Scientist: The target is RNA 2',3'-cyclic phosphodiesterase from Usitatibacter, or possibly one domain of it: MARLFFALRPSAPALAALAALGESLARQSGGRAVPAAKIHLTLAFLGEVEPQRVAMARGAADAVGSERFEARCDQVGSFRGAGVAWAGMSEMPAGLVRLAASLAARLRDAGFVLETRPFVPHLTLVRRVERAVPVTPIAPIAWTMEGFSLVESDLRSGRYVERGSWGGKQGTR

The starting design is a 73-residue minibinder: QTIKEFFNEIEALFEDFEYFPNNKAYLESFAKKVESFKKYMKKHPKYFKNSKEYKEFKKFEKLVEKELKKLKQ

A model of the two together, with the target as the first chain:
């Protein structure tokens, strides 16, 4: 089994700012900060995938057009049910909405079970929160999103391993 | 199973719960993993007795039980 998800990664400066924000939120919420190397925006979470189905996940993504767009995290909050605190966007870029919708449609057509709740783009910064973080404005953290990746969560090493990428330029695949 | 791999599996549970918090099959899998993790922690009391990780795990166990109860009602 391979634990897989599709994600966008912040630029290096944005990642550093998000990691610092995560340390502050961890102190506030009583949770555990996500390491900088693991901070990401999940587009589609697949969970445990049989090895023979990984090619189907890549094939779904091959059919998705990619766009270059600006991401702007301007608020923090938490999801009580999941026990996480996050950085989020009061306004979602149209390109992000299209990308997530297209990818989800292609993955469902390929038979993958996906999250059924509405897409709420966020970057999880803290897990196992003890105290909720109210939705609160922050000084914006912004970067350009260029392409997206298929990521494997390797439980033996505890690292994320890139298993595919789709660039921000014209569909050269 | 190493201590490091055990912690990675706990983190994976929290991540799965973020994305599938109301899915019955995932919640039942979480409950089985919780029982396996409790057995592991008992075998390694030097690492887990009164640890922050143990306290966090106990809170997660209660959360999983709460969500399963909602699905059975």
């Amino acid at each position: 089994m391979a634990r897989l998800f599709f994600a966008l990664r912040p630029s290096a400066p944005a990642l550093a700012a998000l990691a610092a924000l995560g340390e502050s939120l961890a102190r506030q919420s009583g949770g555990r900060a996500v390491p900088a190397a693991k901070i990401h925006l999940t587009l589609a979470f697949l969970g445990e995938v049989e090895p023979q189905r990984v090619a189907m996940a890549r094939g779904a993504a091959d059919a998705v057009g990619s766009e270059r767009f600006e991401a702007r995290c301007d608020q923090v909050g938490s999801f009580r049910g999941a026990g996480v605190a996050w950085a989020g966007m009061s306004e979602m870029p149209a390109g992000l909405v299209r990308l997530a919708a297209s990818l989800a449609a292609r993955l469902r057509d390929a038979g993958f079970v996906l999250e059924t709740r509405p897409f709420v783009p966020h970057l999880t910064l803290v897990r196992r929160v003890e105290r909720a973080v109210p939705v609160t404005p922050i000084a914006p953290i912004a970067w350009t999103m260029e392409g997206f990746s298929l990521v494997e969560s390797d439980l033996r090493s505890g690292r994320y391993v890139e298993r595919g990428s789709w660039g921000g330029k014209q569909g050269t695949r | 199973q190493t201590i490091k791999e055990f912690f990675n599996e706990i983190e994976a549970l929290f991540e799965d719960f973020e994305y599938f918090p109301n899915n019955k099959a995932y919640l039942e899998s979480f409950a089985k993993k919780v029982e396996s993790f409790k057995k592991y922690m008992k075998k390694h009391p030097k690492y887990f007795k009164n640890s922050k990780e143990y306290k966090e795990f106990k809170k997660f166990e209660k959360l999983v039980e709460k969500e399963l109860k909602k699905l059975k009602q």

What does the site look like?

Colleague: Every binding verdict here comes from a computed interface, and the structures too are predicted, not measured. The target presents many arginines, including Arg3, Arg32, Arg127 and Arg128, and nonpolar surface at Phe45, Phe79 and Ala82. The binder meets it with helix 1, the following loop and helix 3.

Scientist: What happens with leucine in place of the binder's Lys4 and lysine in place of Glu56?

Colleague: That candidate is a poorer predicted binder than the start. Glu56, in helix 3, forms salt bridges with target Arg32 and Arg128. Lysine reaches the target backbone at Arg128 and Val129, which probably cannot make up for those bridges. Position 4, in helix 1, only grazes the target either way.

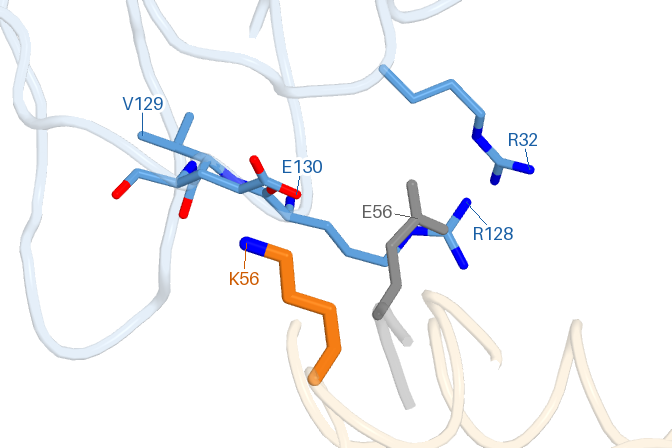
Lysine (orange) in place of binder Glu56 (gray), with target Arg32, Arg128, Val129 and Glu130 (blue). Throughout, dashed lines are the polar contacts of just the one model drawn; the description keeps to bonds found in a majority of the models.

Scientist: And leucine in place of Tyr19, again with lysine in place of Glu56?

Colleague: The pair is computed to be strongly unfavorable. Tyr19, in helix 1, hydrogen-bonds to target Thr42 and rests against Phe45. Leucine has neither hydroxyl nor ring, which may add to the cost of reversing the charge at 56, but this candidate cannot be placed reliably on the target.

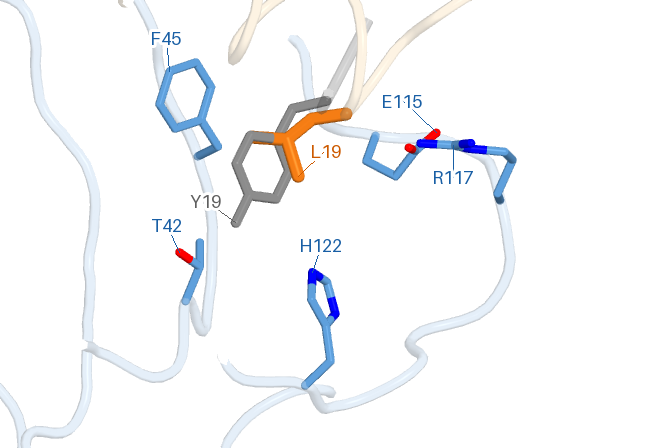
Leucine in place of binder Tyr19, overlaid on the earlier design's pose, with target Thr42, Phe45 and His122.

Scientist: What about glutamine in place of Pro21 and aspartate in place of Leu63?

Colleague: This is a better predicted binder and becomes the best design so far. Pro21, in the loop, lies against target Arg117, whereas glutamine only brushes it, Gly81 and Ala82. In helix 3, Leu63 skims target Gly81, and aspartate makes no lasting contact. These contacts don't explain the gain.

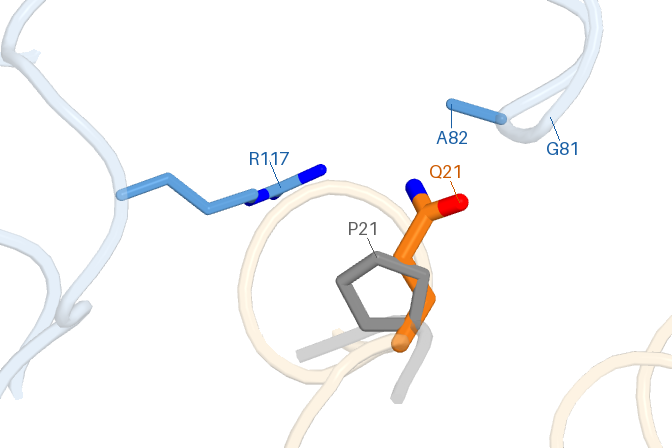
Glutamine in place of binder Pro21, with target Gly81, Ala82 and Arg117.

Scientist: Building on that, lysine in place of Tyr19 and leucine in place of Tyr26?

Colleague: Together they are computed to be unfavorable. Lysine still touches target Thr42 and Phe45, but its hydrogen bond goes to His40 instead of Thr42, and its positive charge sits near Arg127, a likely penalty. Position 26, in helix 2, hardly reaches the target with either side chain.

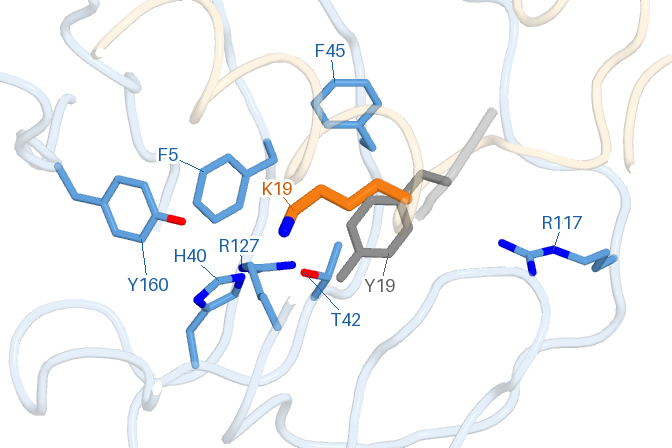
Lysine in place of binder Tyr19, with target His40, Thr42, Phe45 and Arg127.

Scientist: How about arginine in place of Glu11 and aspartate in place of Glu53?

Colleague: The result is a far poorer predicted binder. Glu11, in helix 1, pairs with target Arg128, while arginine puts positive charge beside both Arg128 and Arg32. Position 53, in helix 3, keeps its salt bridge to target Arg32, so repulsion at 11 is the likelier cause.

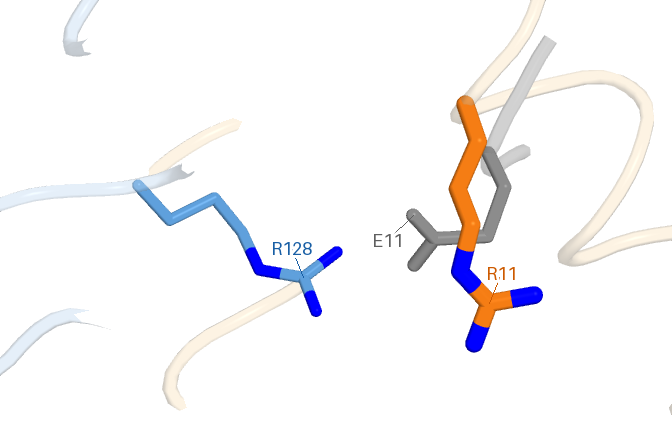
Arginine in place of binder Glu11, with target Arg128.

Scientist: And tryptophan in place of Phe20 with leucine in place of Glu53?

Colleague: That combination is computed to be unfavorable. Phe20, in the loop, leans on target Phe45, and the larger ring also reaches Leu46 and Glu115. Leucine at 53, however, gives up the salt bridge to target Arg32, which may outweigh any extra packing.

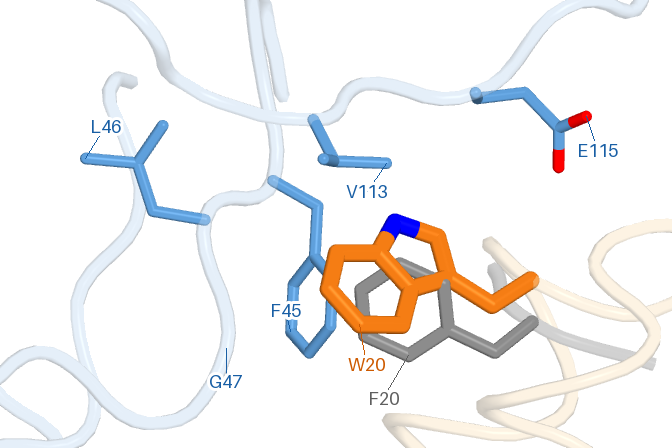
Tryptophan in place of binder Phe20, with target Phe45, Leu46 and Glu115.

Scientist: What comes of arginine in place of Glu15 and serine in place of Lys52?

Colleague: A much poorer predicted binder, with no dependable placement on the target. Glu15, in helix 1, bridges to target Arg3, hydrogen-bonds to Tyr160 and lies against Arg127, so arginine would probably be repelled. Serine removes a helix 3 positive charge near target Arg32, but any relief is insufficient.

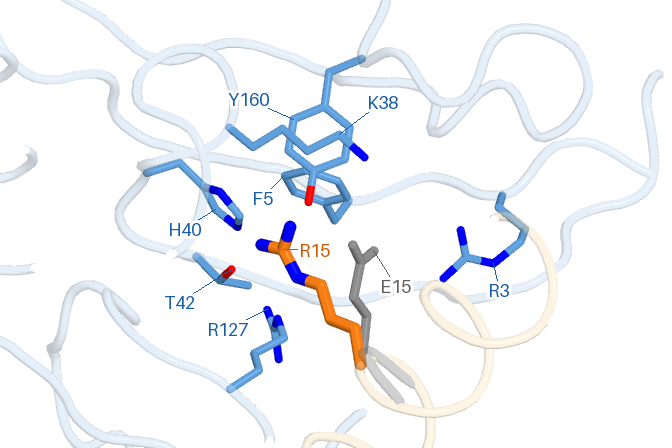
Arginine in place of binder Glu15, overlaid on the earlier design's pose, with target Arg3, Arg127 and Tyr160.

Scientist: What about threonine in place of Asp16 and glutamine in place of Glu18?

Colleague: These are computed to be highly unfavorable, and the binder's position becomes uncertain. Both acids are in helix 1. Asp16 pairs with target Arg3, while Glu18 pairs with target Arg127 and hydrogen-bonds to His122 and Thr124. Neutralizing both plausibly costs attraction to this basic site, though their effects can't be separated.

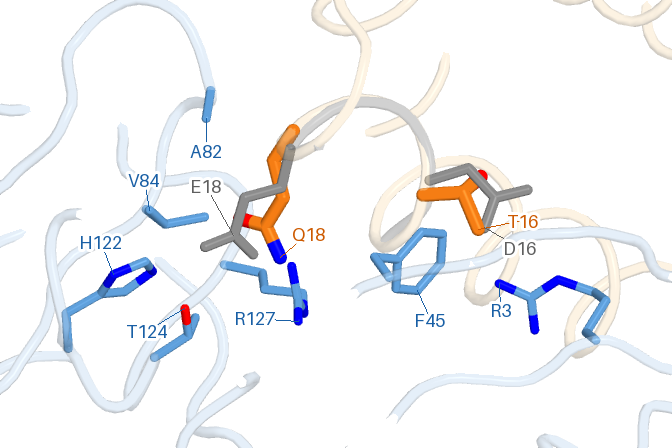
Threonine in place of binder Asp16 and glutamine in place of Glu18, overlaid on the earlier design's pose, with target Arg3, His122, Thr124 and Arg127.

Scientist: And serine in place of Phe17 with phenylalanine in place of Gln21?

Colleague: This candidate is a poorer predicted binder. Phe17, in helix 1, sits against target Ala82, which serine scarcely reaches, and the new ring at 21 only grazes target Gly81. Binder Phe20 also loses touch with target Phe45. Lost packing may be responsible, despite new contacts elsewhere on helix 1.

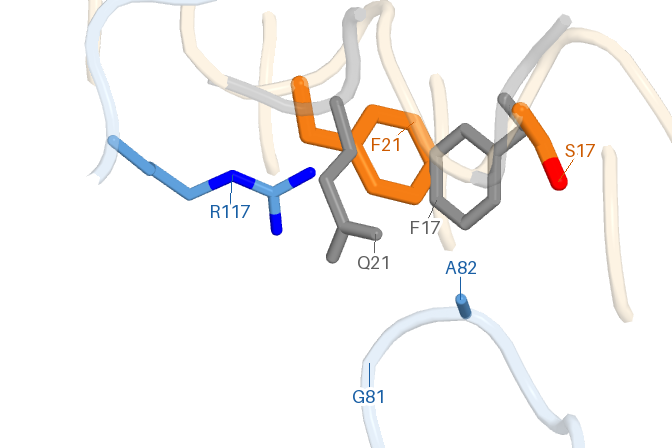
Serine in place of binder Phe17 and phenylalanine in place of Gln21, with target Gly81, Ala82 and Arg117.

Scientist: How about asparagine in place of Lys4 and leucine in place of Glu18?

Colleague: The pair is computed to be favorable, and both mutations carry forward. Leucine gives up glutamate's salt bridge and side-chain hydrogen bonds but nestles against target Phe79 and Ala82, keeping the backbone hydrogen bond to Arg117. Asn4 has no stable contact. Nonpolar packing may suit position 18 better than a charge that must shed water, although neither mutation appears alone.

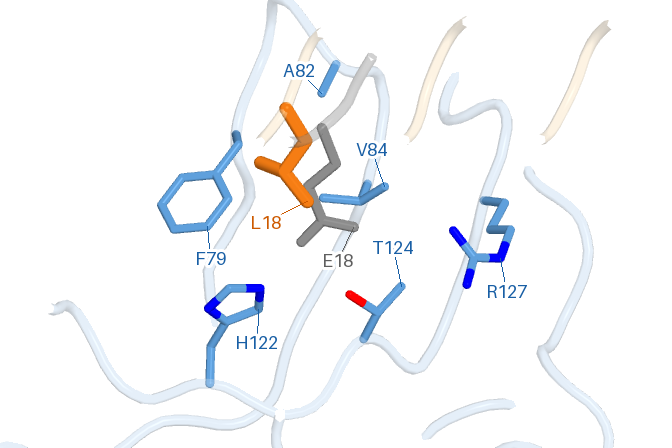
Leucine in place of binder Glu18, with target Phe79, Ala82, His122 and Arg127.

Scientist: From there, aspartate in place of Glu11 and leucine in place of Ala31?

Colleague: That gives a better predicted binder, now the best design so far. In the preceding design, Glu11 touches target Arg127 but no longer pairs with Arg128. The shorter aspartate keeps that touch and bridges to both Arg32 and Arg128, which probably helps. Position 31, in helix 2, makes no regular target contact, though an effect on the fold is possible.

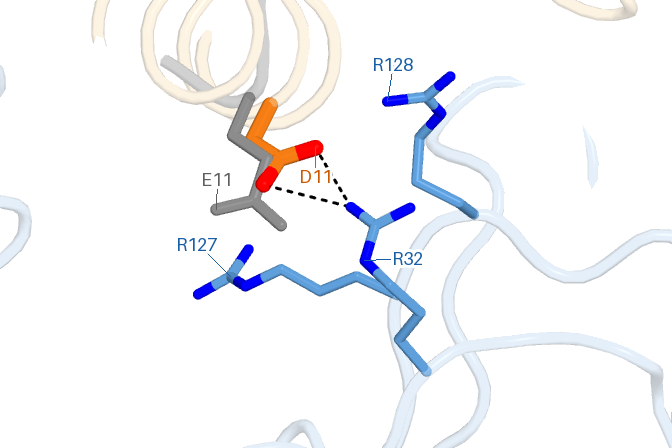
Aspartate in place of binder Glu11, with target Arg32, Arg127 and Arg128.

Scientist: What about tryptophan in place of Phe20 and arginine in place of Lys59?

Colleague: Predicted binding is about the same, so neither is kept. Tryptophan retains the contacts with target Phe45 and Leu114 and spreads onto Val113 and Glu115. Position 59, in helix 3, lies against target Arg80 either way. The added contact brings no evident gain.

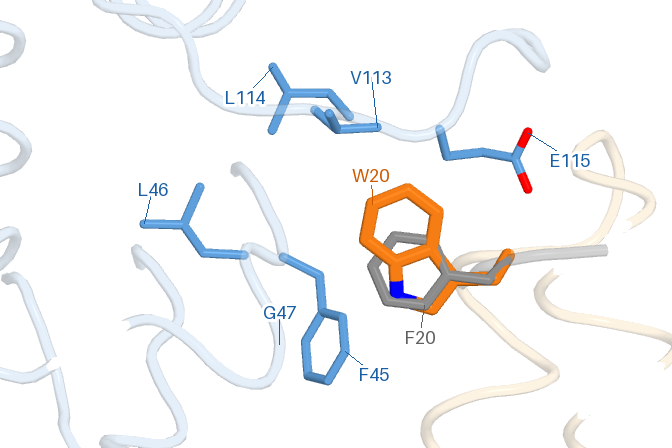
Tryptophan in place of binder Phe20, with target Phe45, Val113, Leu114 and Glu115.

Scientist: And isoleucine in place of Thr2, again with arginine in place of Lys59?

Colleague: This is computed to be roughly neutral, and the best design so far stands. Position 2, near the binder's N-terminus, has no steady partner before or after, and position 59 merely exchanges one positive side chain for another beside target Arg80.

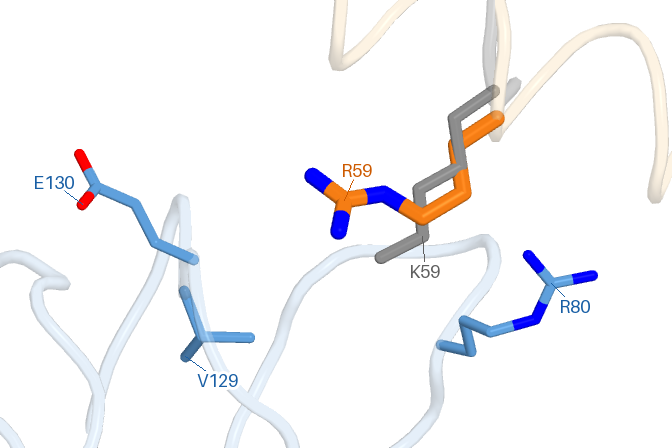
Arginine in place of binder Lys59, with target Arg80, Val129 and Glu130.

Scientist: What happens with glycine in place of Leu13 and tryptophan in place of Phe20?

Colleague: That candidate is a far poorer predicted binder. Tryptophan still covers target Phe45 and Leu114, but the loop's backbone hydrogen bonds to target Glu115 disappear, as does binder Glu15's bridge to target Arg127. Neither residue at 13 holds a target contact. Since tryptophan is tolerated alongside Arg59, glycine destabilizing helix 1 is the likelier explanation.

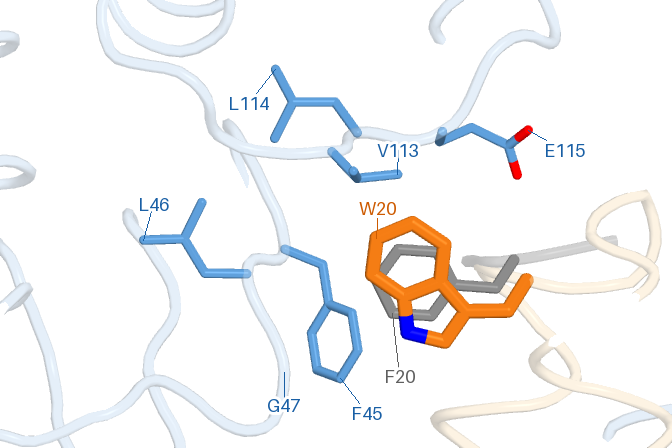
Tryptophan in place of binder Phe20, with target Phe45, Val113 and Leu114.

Scientist: And tryptophan in place of Phe20 with proline in place of Lys24?

Colleague: Computed binding is essentially unchanged, and neither carries forward. Position 24, in helix 2, makes no sustained target contact either way. Tryptophan adds packing with target Val113 and Glu115. The same bonds to target Glu115 and Arg127 are lost as in the glycine candidate, which further suggests that glycine causes that drop.

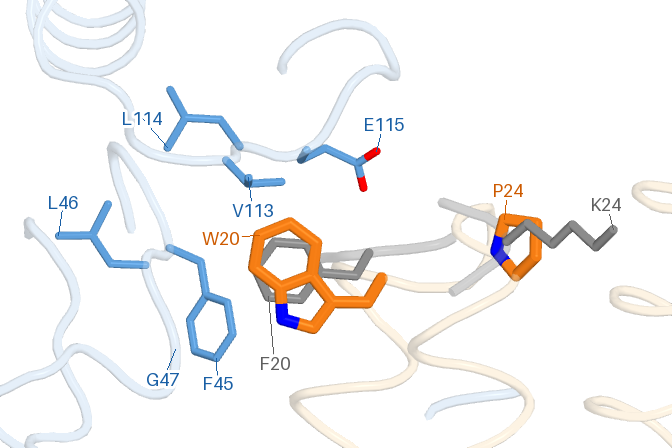
Tryptophan in place of binder Phe20 and proline in place of Lys24, with target Phe45, Val113, Leu114 and Glu115.

Scientist: Which design is best overall?

Colleague: The one carrying Asn4, Asp11, Leu18, Gln21, Leu31 and Asp63. It is a far better predicted binder than the start, with a confidently modelled interface: QTINEFFNEIDALFEDFLYFQNNKAYLESFLKKVESFKKYMKKHPKYFKNSKEYKEFKKFEKDVEKELKKLKQ

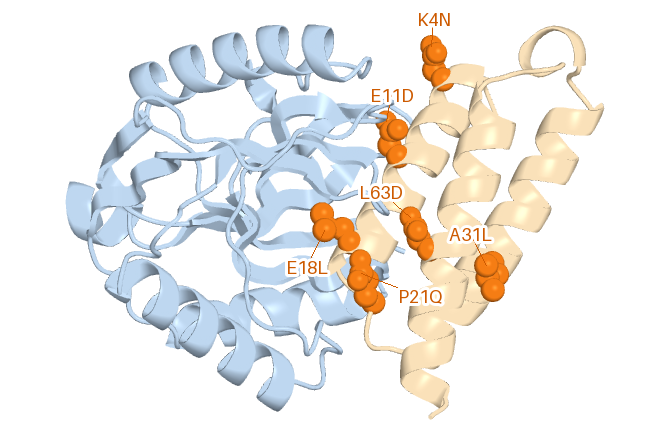
The final complex, with the target pale blue, the binder pale orange and side chains that differ from the start as orange spheres.

Scientist: So what does this target want from a binder?

Colleague: The predictions favor acids facing its arginines: in the final design, binder Asp11 pairs with target Arg32 and Arg128, Glu15 with target Arg3 and Arg127, and Asp16 with target Arg3. From helix 3, Glu53 and Glu56 now pair with target Arg128, and Asp63 with target Arg80.

They also favor nonpolar and aromatic side chains from binder positions 17 to 20: Phe17 by target Gly81, Leu18 against target Phe79 and Ala82, and Tyr19 and Phe20 on target Phe45, with the tyrosine hydrogen-bonding to Thr42. Tryptophan at 20 shows no computed advantage.

Because the mutations come in pairs, individual roles remain inferences. Still, the predictions point away from positive charge at binder positions 11, 15, 19 and 56, from removing the acids at 16 and 53 or the rings at 17 and 19, and from glycine at 13 within helix 1.